Shaping a minibinder for a MarR family regulator

The target is a MarR family winged helix-turn-helix transcriptional regulator from Bacillaceae.

Target sequence: MKKKTVDLFEFIHTMGIFDGLTMQKWNRKFKYNLGITPIIVLSHLSQYERLRGVELADKLELTPGAITNITNKLYEKKLISRTTDPNNRRSNYYSLEEEGLKVLKEAIRVGREMQLDIVEILTIEEQEQMLNIYKKINKALSTER

Starting binder: QIDPSAVEEVRIALDRLERYLDSGGDSLDNDEKAALALILYMFFKKAQRGAYDDEPEVQELRARKQDVQRRFQ

Predicted starting complex, target first:
Amino acid sequence: MKKKTVDLFEFIHTMGIFDGLTMQKWNRKFKYNLGITPIIVLSHLSQYERLRGVELADKLELTPGAITNITNKLYEKKLISRTTDPNNRRSNYYSLEEEGLKVLKEAIRVGREMQLDIVEILTIEEQEQMLNIYKKINKALSTER
Amino acid sequence: QIDPSAVEEVRIALDRLERYLDSGGDSLDNDEKAALALILYMFFKKAQRGAYDDEPEVQELRARKQDVQRRFQ
Repeated sequence: MKKKTVDLFEFIHTMGIFDGLTMQKWNRKFKYNLGITPIIVLSHLSQYERLRGVELADKLELTPGAITNITNKLYEKKLISRTTDPNNRRSNYYSLEEEGLKVLKEAIRVGREMQLDIVEILTIEEQEQMLNIYKKINKALSTER
Repeated sequence: QIDPSAVEEVRIALDRLERYLDSGGDSLDNDEKAALALILYMFFKKAQRGAYDDEPEVQELRARKQDVQRRFQ
């Protein structure tokens, strides 16, 4: 029997619904009006005294424009500080503020809670099956060129 | 900043899926539907990753996508 594939539209469509539902759950539980990428920026800033925009772009594999958008939002919310490099006025250093650390800690708490809620929908057997499916796919994708 | 060409691609994809749902005169095979669904999926993933997902234009497109999703159920 040749290749059998589930309905690809149904598969992609279902992934989109899942992403939307989890985003709605996040927005209800996390009251700071920030998505996941700004939180990852806060996480990186918690690990270093300060970072430049180019360093954030490199670590996150994002464009300079995306980093500018994110850091502007975080700065306006007073979650990070911004200092112009005295030797390069087109470059800023970013550091985590105390309120930014509080937001990051709450995001981690909410994120862990959401993952548990999702996993607990499943039986133990289903959890093991899902984990093995992800491992199989990850292994195959890791060996591609 | 949102890539205008990506926004246009999503608008075209939504228009096409909506026409399919609205009319028996248009036909899409499963490969075409999957390609259009993938365009939508990737756009919103990118918007989330770049934190453009709260822009009004993106929110409008998300509402249209959600309506399309309901109509395919």

All structures here are computed rather than measured, so every effect on binding is a prediction.

What happens with A51T and Y52V, in the binder's loop after helix 2?

Result: The candidate ranks lower and cannot be placed reliably on the target. In the starting design, A51 nestles against target P38 and I70, its backbone hydrogen-bonding to N69 and K73, while Y52 leans on target N69. Two beta-branched side chains may crowd this close-fitting turn.

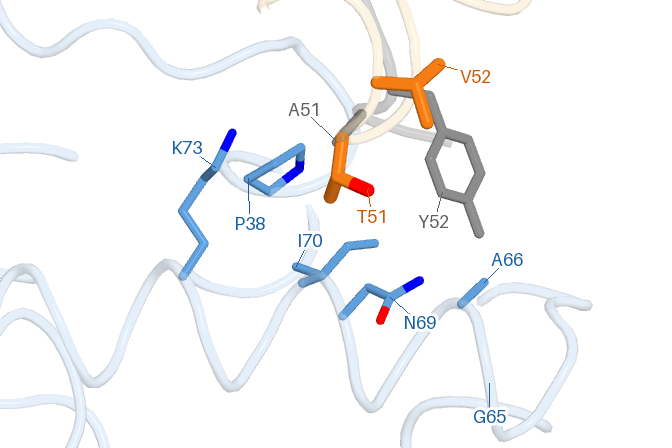
A51T and Y52V by target P38, N69, I70 and K73, with old side chains gray, new ones orange and target residues blue. Only one of the repeated predictions is pictured each time, with dashes for its possible hydrogen bonds; some don't hold up in repeat predictions, and the text doesn't count them.

How do I2M, near the binder's N terminus, and Q48E, in helix 2, fare?

Result: The predicted effect is positive, and this candidate becomes the incumbent, the design to beat. Binder position 2 has no lasting target contact either way. Q48 touches target M23 and I36, whereas E48 keeps only M23, so the contacts do not explain the gain.

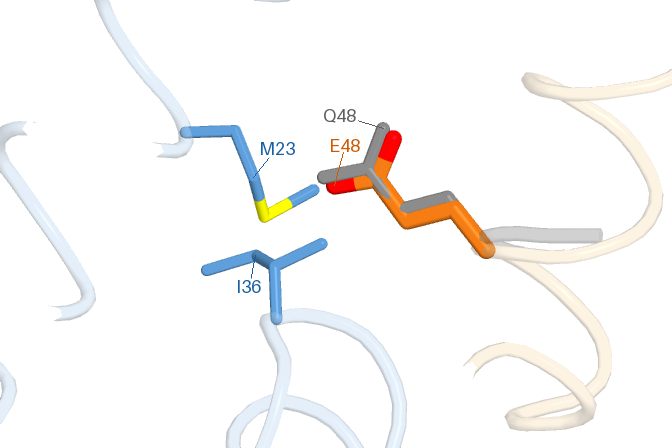
Q48E beside target M23 and I36.

What about N30S, E48R and R49N in helix 2, with A51L in the loop?

Result: The candidate ranks far lower, with no dependable binding position. In the incumbent, N30 hydrogen-bonds to target D7, E48 meets M23, and R49 bonds to T37 and the L60 backbone while resting on L62. Shortening two side chains, reversing a charge and enlarging the snug A51 could each contribute.

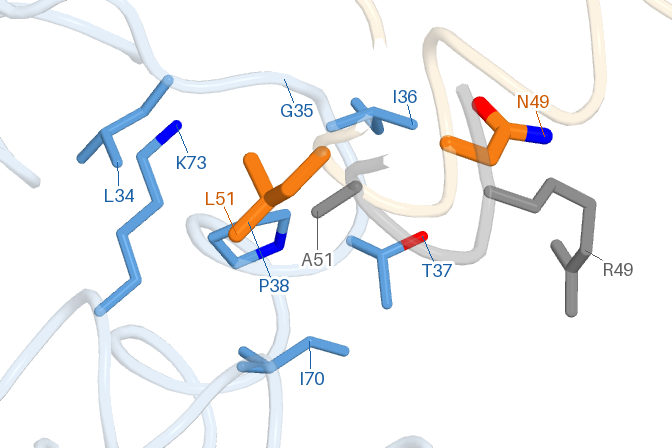
A51L and R49N near target T37, P38, I70 and K73.

What comes of L38P in helix 2 and Q66M in helix 3?

Result: The pair is predicted to be strongly deleterious, and the docking becomes uncertain. Binder L38 only grazes target I12, as Q66 does target Q24, so little direct contact is at stake. More plausibly, proline, which lacks a backbone amide hydrogen, disrupts the main binding helix.

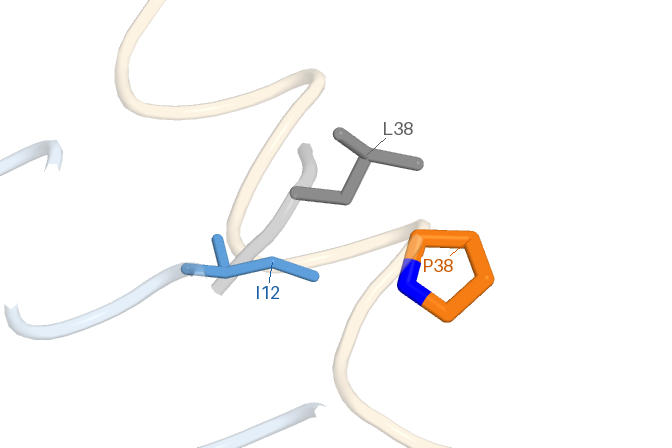
L38P near target I12, overlaid on the earlier design's pose.

And G50A with A51D, where helix 2 runs into the loop?

Result: This candidate is predicted to bind better and takes over as incumbent. D51 keeps alanine's contacts with target P38 and I70 and its backbone bonds to N69 and K73, and adds a salt bridge to K73. A50 touches the target only lightly, without glycine's backbone bond to N69 in this model, while binder R62 gains contact with target M23. The new charge pair is a likely contributor, though neither swap is tested alone.

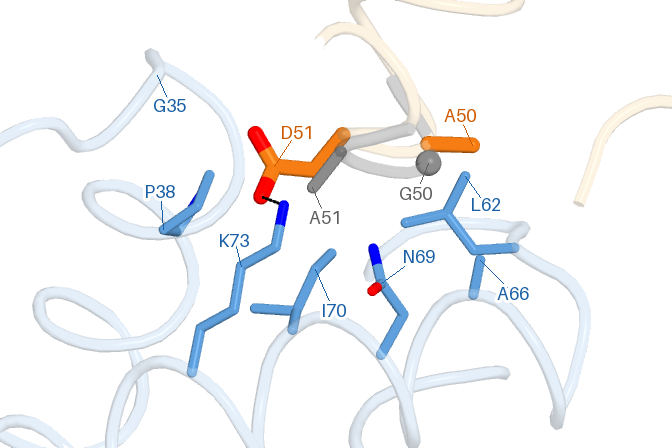
A51D and G50A among target P38, A66, N69, I70 and K73.

How does helix 2 take Y41K and R49Y?

Result: The predicted effect is strongly negative, and no trustworthy complex emerges. Binder Y41 had covered target M15 and G16 and hydrogen-bonded to D19, while R49 had engaged T37, L60 and L62. Lysine could in principle pair with D19, but it offers no flat ring to lay over the target's helix.

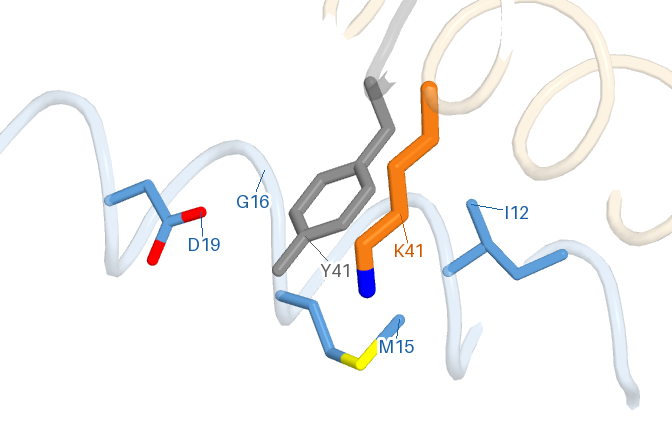
Y41K by target I12, M15, G16 and D19, overlaid on the earlier design's pose.

What if A34L, E48D, D51E and F72Y are made together, spanning helix 2, the loop and helix 3?

Result: The candidate ranks far lower, its placement unresolved. Binder A34 had fitted against target L8 and F9, where leucine may be too large. The other swaps look conservative, but they alter the reach of E48 toward target M23 and of D51 toward K73, and add a hydroxyl to the ring beside target F9 and H13.

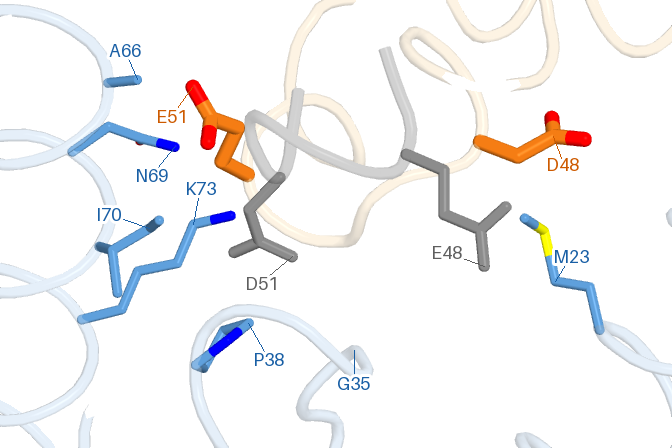
D51E and E48D with target M23, P38, N69 and K73, overlaid on the earlier design's pose.

What follows from N30Q and A37R in helix 2, plus K65I and F72W in helix 3?

Result: Binding is predicted to be much worse, and the model settles on no reliable arrangement. Binder A37 had sat against target F9 and I12, making a long, charged arginine the natural suspect. However, the swaps also alter the binder's bond to target D7, its faint contact with G16 and its ring against F9 and H13.

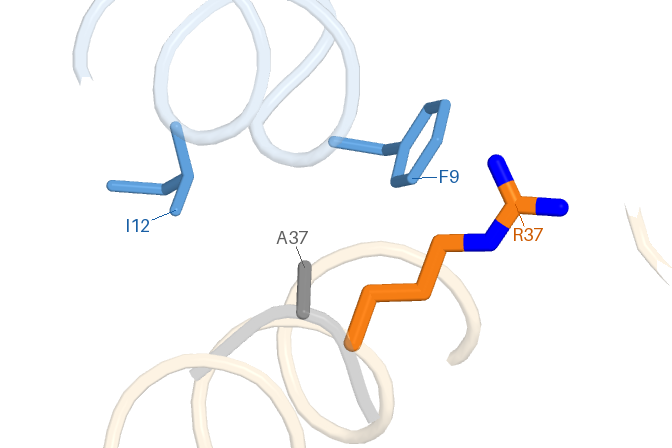
A37R facing target F9 and I12.

How do N30R and K33L, early in helix 2, compare?

Result: They are predicted to be beneficial and join the incumbent. R30 turns a hydrogen bond with target D7 into a salt bridge. L33 lies against target F9 as the lysine did, but is wholly nonpolar. Both suit a patch where an acid adjoins an aromatic ring, and their shares cannot be separated.

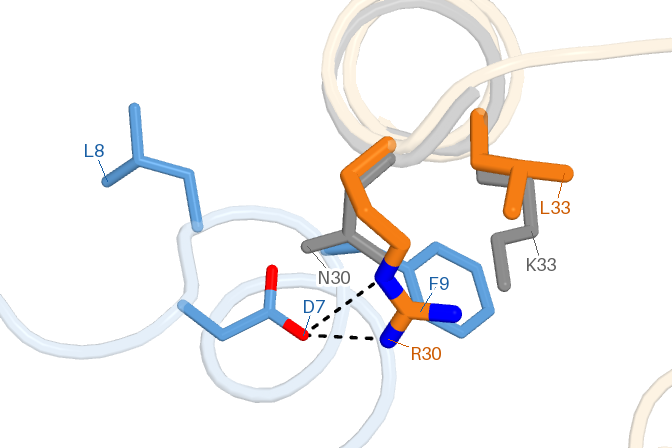
N30R and K33L beside target D7, L8 and F9.

What do V10A in helix 1 and A34G in helix 2 do?

Result: The candidate ranks far lower and lacks a credible docked position. Binder V10 has no regular target contact, though it may support the fold. Glycine removes the methyl group that meets target L8 and F9, and can loosen a helix. Together with A34L, this suggests that alanine is the size that fits, although both came with other swaps.

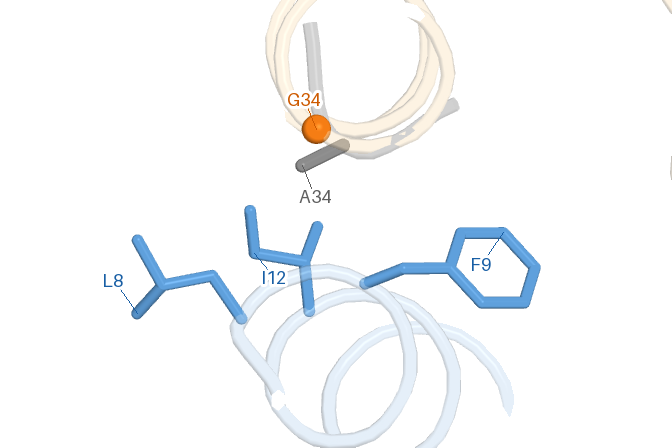
A34G by target L8, F9 and I12, overlaid on the earlier design's pose.

What about K45Q and E48D in helix 2, with Q69R and F72W in helix 3?

Result: The set is predicted to be strongly deleterious. Q45 loses lysine's salt bridge to target D19, and the shorter D48 only skims M23 and T37. Binder R69 keeps target I17 but loses H13, while W72 still meets F9. Small gains at target I12 and K73 apparently cannot offset these losses, of which the salt bridge may matter most.

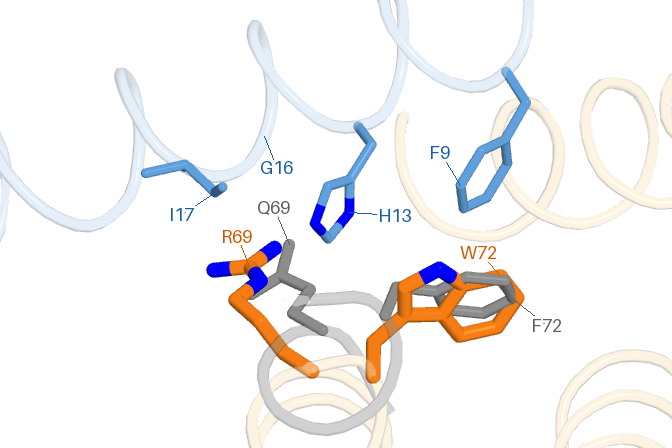
Q69R and F72W near target F9, H13, G16 and I17.

Where do Y41F in helix 2 and D54W in the loop leave the design?

Result: It is predicted to bind worse. F41 still covers target M15 and G16 but has no hydroxyl to offer D19. W54 rests against target K73 in place of forming a salt bridge. Binder R49 gains a bond to the target's E61 backbone, but the lost polar pairings seem to count for more.

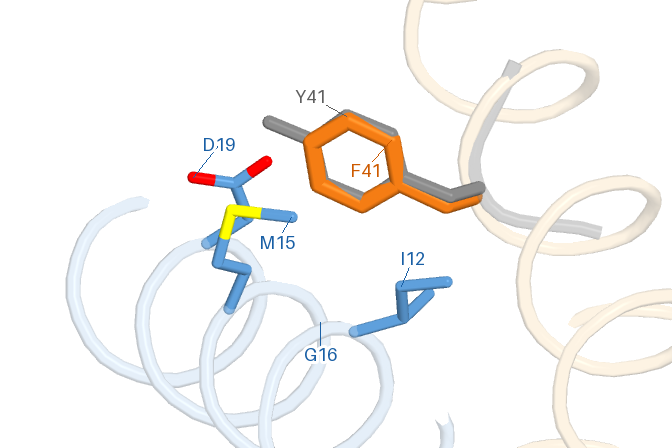
Y41F with target I12, M15, G16 and D19.

What is the effect of R49Y and A50L at the end of helix 2?

Result: The predicted effect is negative. Y49 reproduces arginine's contacts with target T37, L60 and L62. The incumbent's A50 makes a backbone bond to target N69, which L50 gives up for glancing contacts with L62, A66, N69 and I70. That points tentatively to the bulk at binder position 50.

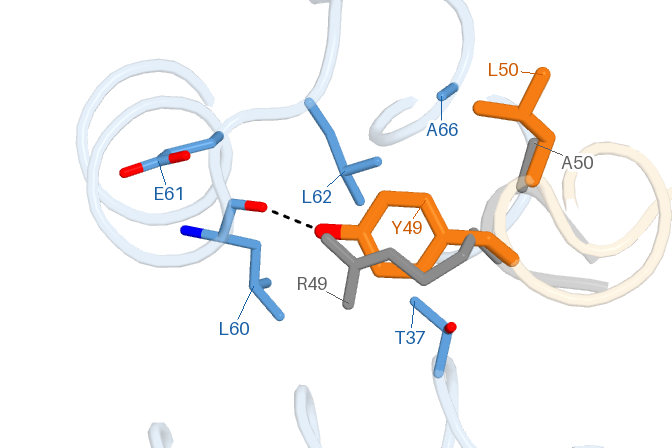
R49Y and A50L beside target T37, L60, L62 and A66.

How do L38F in helix 2 and Y52F in the loop fare?

Result: The candidate ranks lower. Binder F38 presses more fully on target I12 than leucine did, F52 still meets target N69, and F72 touches target H13. The contacts give no clear reason for the drop.

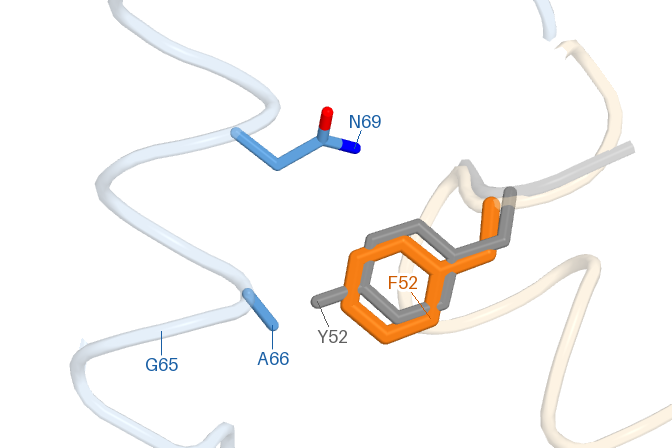
Y52F near target G65, A66 and N69.

And A50D at the end of helix 2, with D54W in the loop?

Result: The pair is predicted to be deleterious. D50 contacts target A66 but loses the backbone bond to N69. W54 trades the K73 salt bridge for fleeting contacts, and binder D51 loses its backbone bond to K73. Although R49 again reaches the target's E61 backbone, the loop's hold appears to loosen.

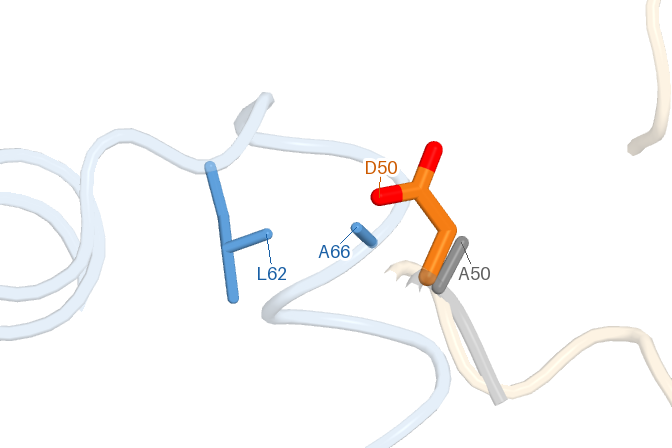
A50D beside target L62 and A66.

What happens when R49Y in helix 2 accompanies R62N in helix 3?

Result: The pair is predicted to be neutral, and the incumbent stays. Y49 preserves arginine's contacts and also lies against target L60, while N62 lets go of target M23. Binder Y52 gains a bond to the target's A66 backbone as A50 loses its bond to N69. Tyrosine thus seems tolerated at 49, which shifts suspicion to Y41K and A50L in the earlier pairs.

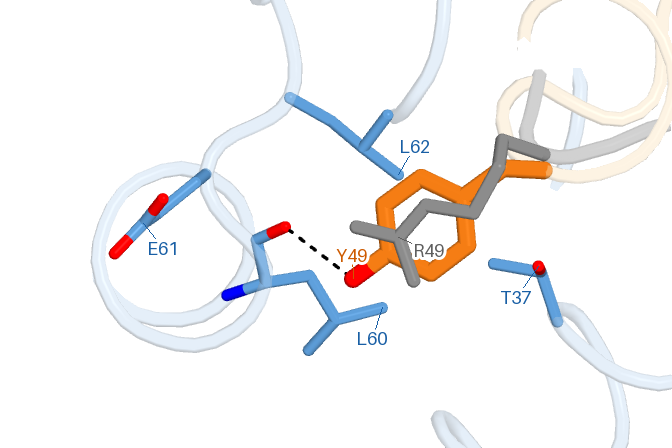
R49Y with target T37, L60, E61 and L62.

What comes of I12T in helix 1, M42Q in helix 2, and K65Y and D67R in helix 3?

Result: The candidate ranks higher and becomes the incumbent. Of the new side chains, only Y65 reaches the target, just brushing G16. Elsewhere, binder R30 adds a salt bridge to target E10, and binder L38 and Y41 settle against target I12. The benefit may be indirect, through how the helices sit, and cannot be assigned to one swap.

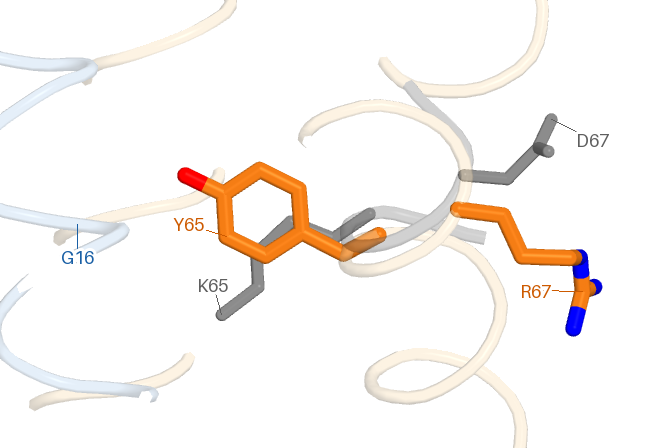
K65Y and D67R, with target G16.

How about R30F in helix 2 and D51V in the loop?

Result: The predicted effect is strongly negative, leaving the binder with no convincing seat. R30 had paired with target D7 and E10, and D51 with target K73. Nonpolar replacements remove the charge pairing at both ends of the binding helix, and a branched valine may also crowd the turn.

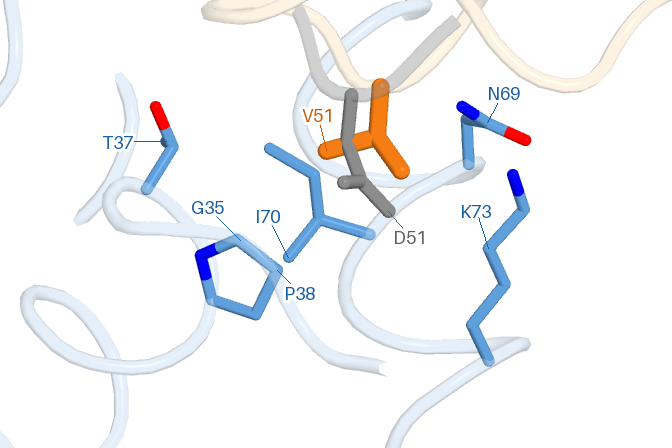
D51V among target P38, N69, I70 and K73.

What do Y41W and E48L do in helix 2?

Result: The candidate is predicted to bind worse. W41 keeps target I12, M15 and the hydrogen bond to D19, but loses G16. L48 still meets target M23 but lacks the backbone bond to T37 that E48 makes in the incumbent. The larger ring or the lost bond could each be responsible.

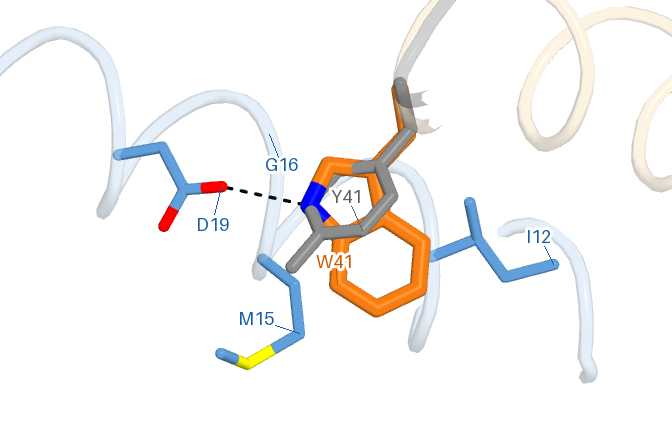
Y41W by target I12, M15, G16 and D19.

Which design stands best overall?

The incumbent carries I2M, I12T, N30R, K33L, M42Q, Q48E, G50A, A51D, K65Y and D67R. It ranks far higher than the start, and its interface is predicted with confidence.

Final binder: QMDPSAVEEVRTALDRLERYLDSGGDSLDRDELAALALILYQFFKKAERADYDDEPEVQELRARYQRVQRRFQ

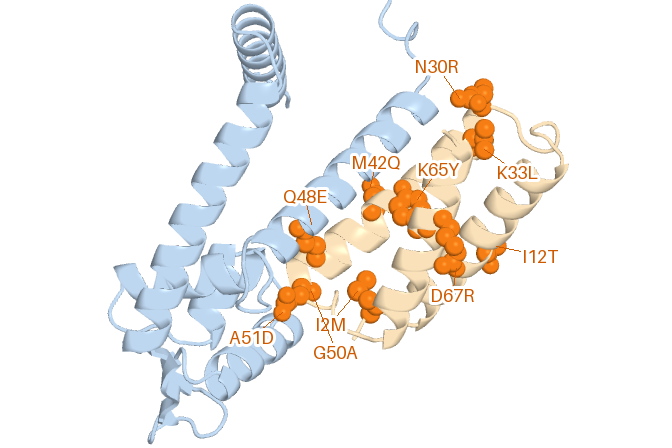
The whole final complex, with the target pale blue, the binder pale orange and side chains that differ from the start as orange spheres.

What does this target want from a binder?

The predictions favor a helix with a close-fitting nonpolar face and complementary charges along it. Arginine at binder position 30 pairs with target D7 and E10. Leucine at 33 and 38 and alanine at 34 and 37 cover target L8, F9 and I12. Tyrosine at 41 supplies both a ring over target M15 and G16 and a hydroxyl for D19, which lysine at 45 also engages. From helix 3, binder Q69 and F72 meet target F9, H13 and I17.

Farther along, the models prefer glutamate at 48, beside target M23, and accept arginine or tyrosine at 49, against target L60 and L62. They favor a small residue at 50, tyrosine at 52, and aspartates at 51 and 54 to pair with target K73.

Since swaps always come in groups, the cautions are inferences. The predictions argue against proline or glycine in the middle of helix 2, bulk at binder positions 34, 37 and 50, branched or longer side chains at 51, replacing Y41, and giving up the salt bridges to target D7, E10, D19 and K73.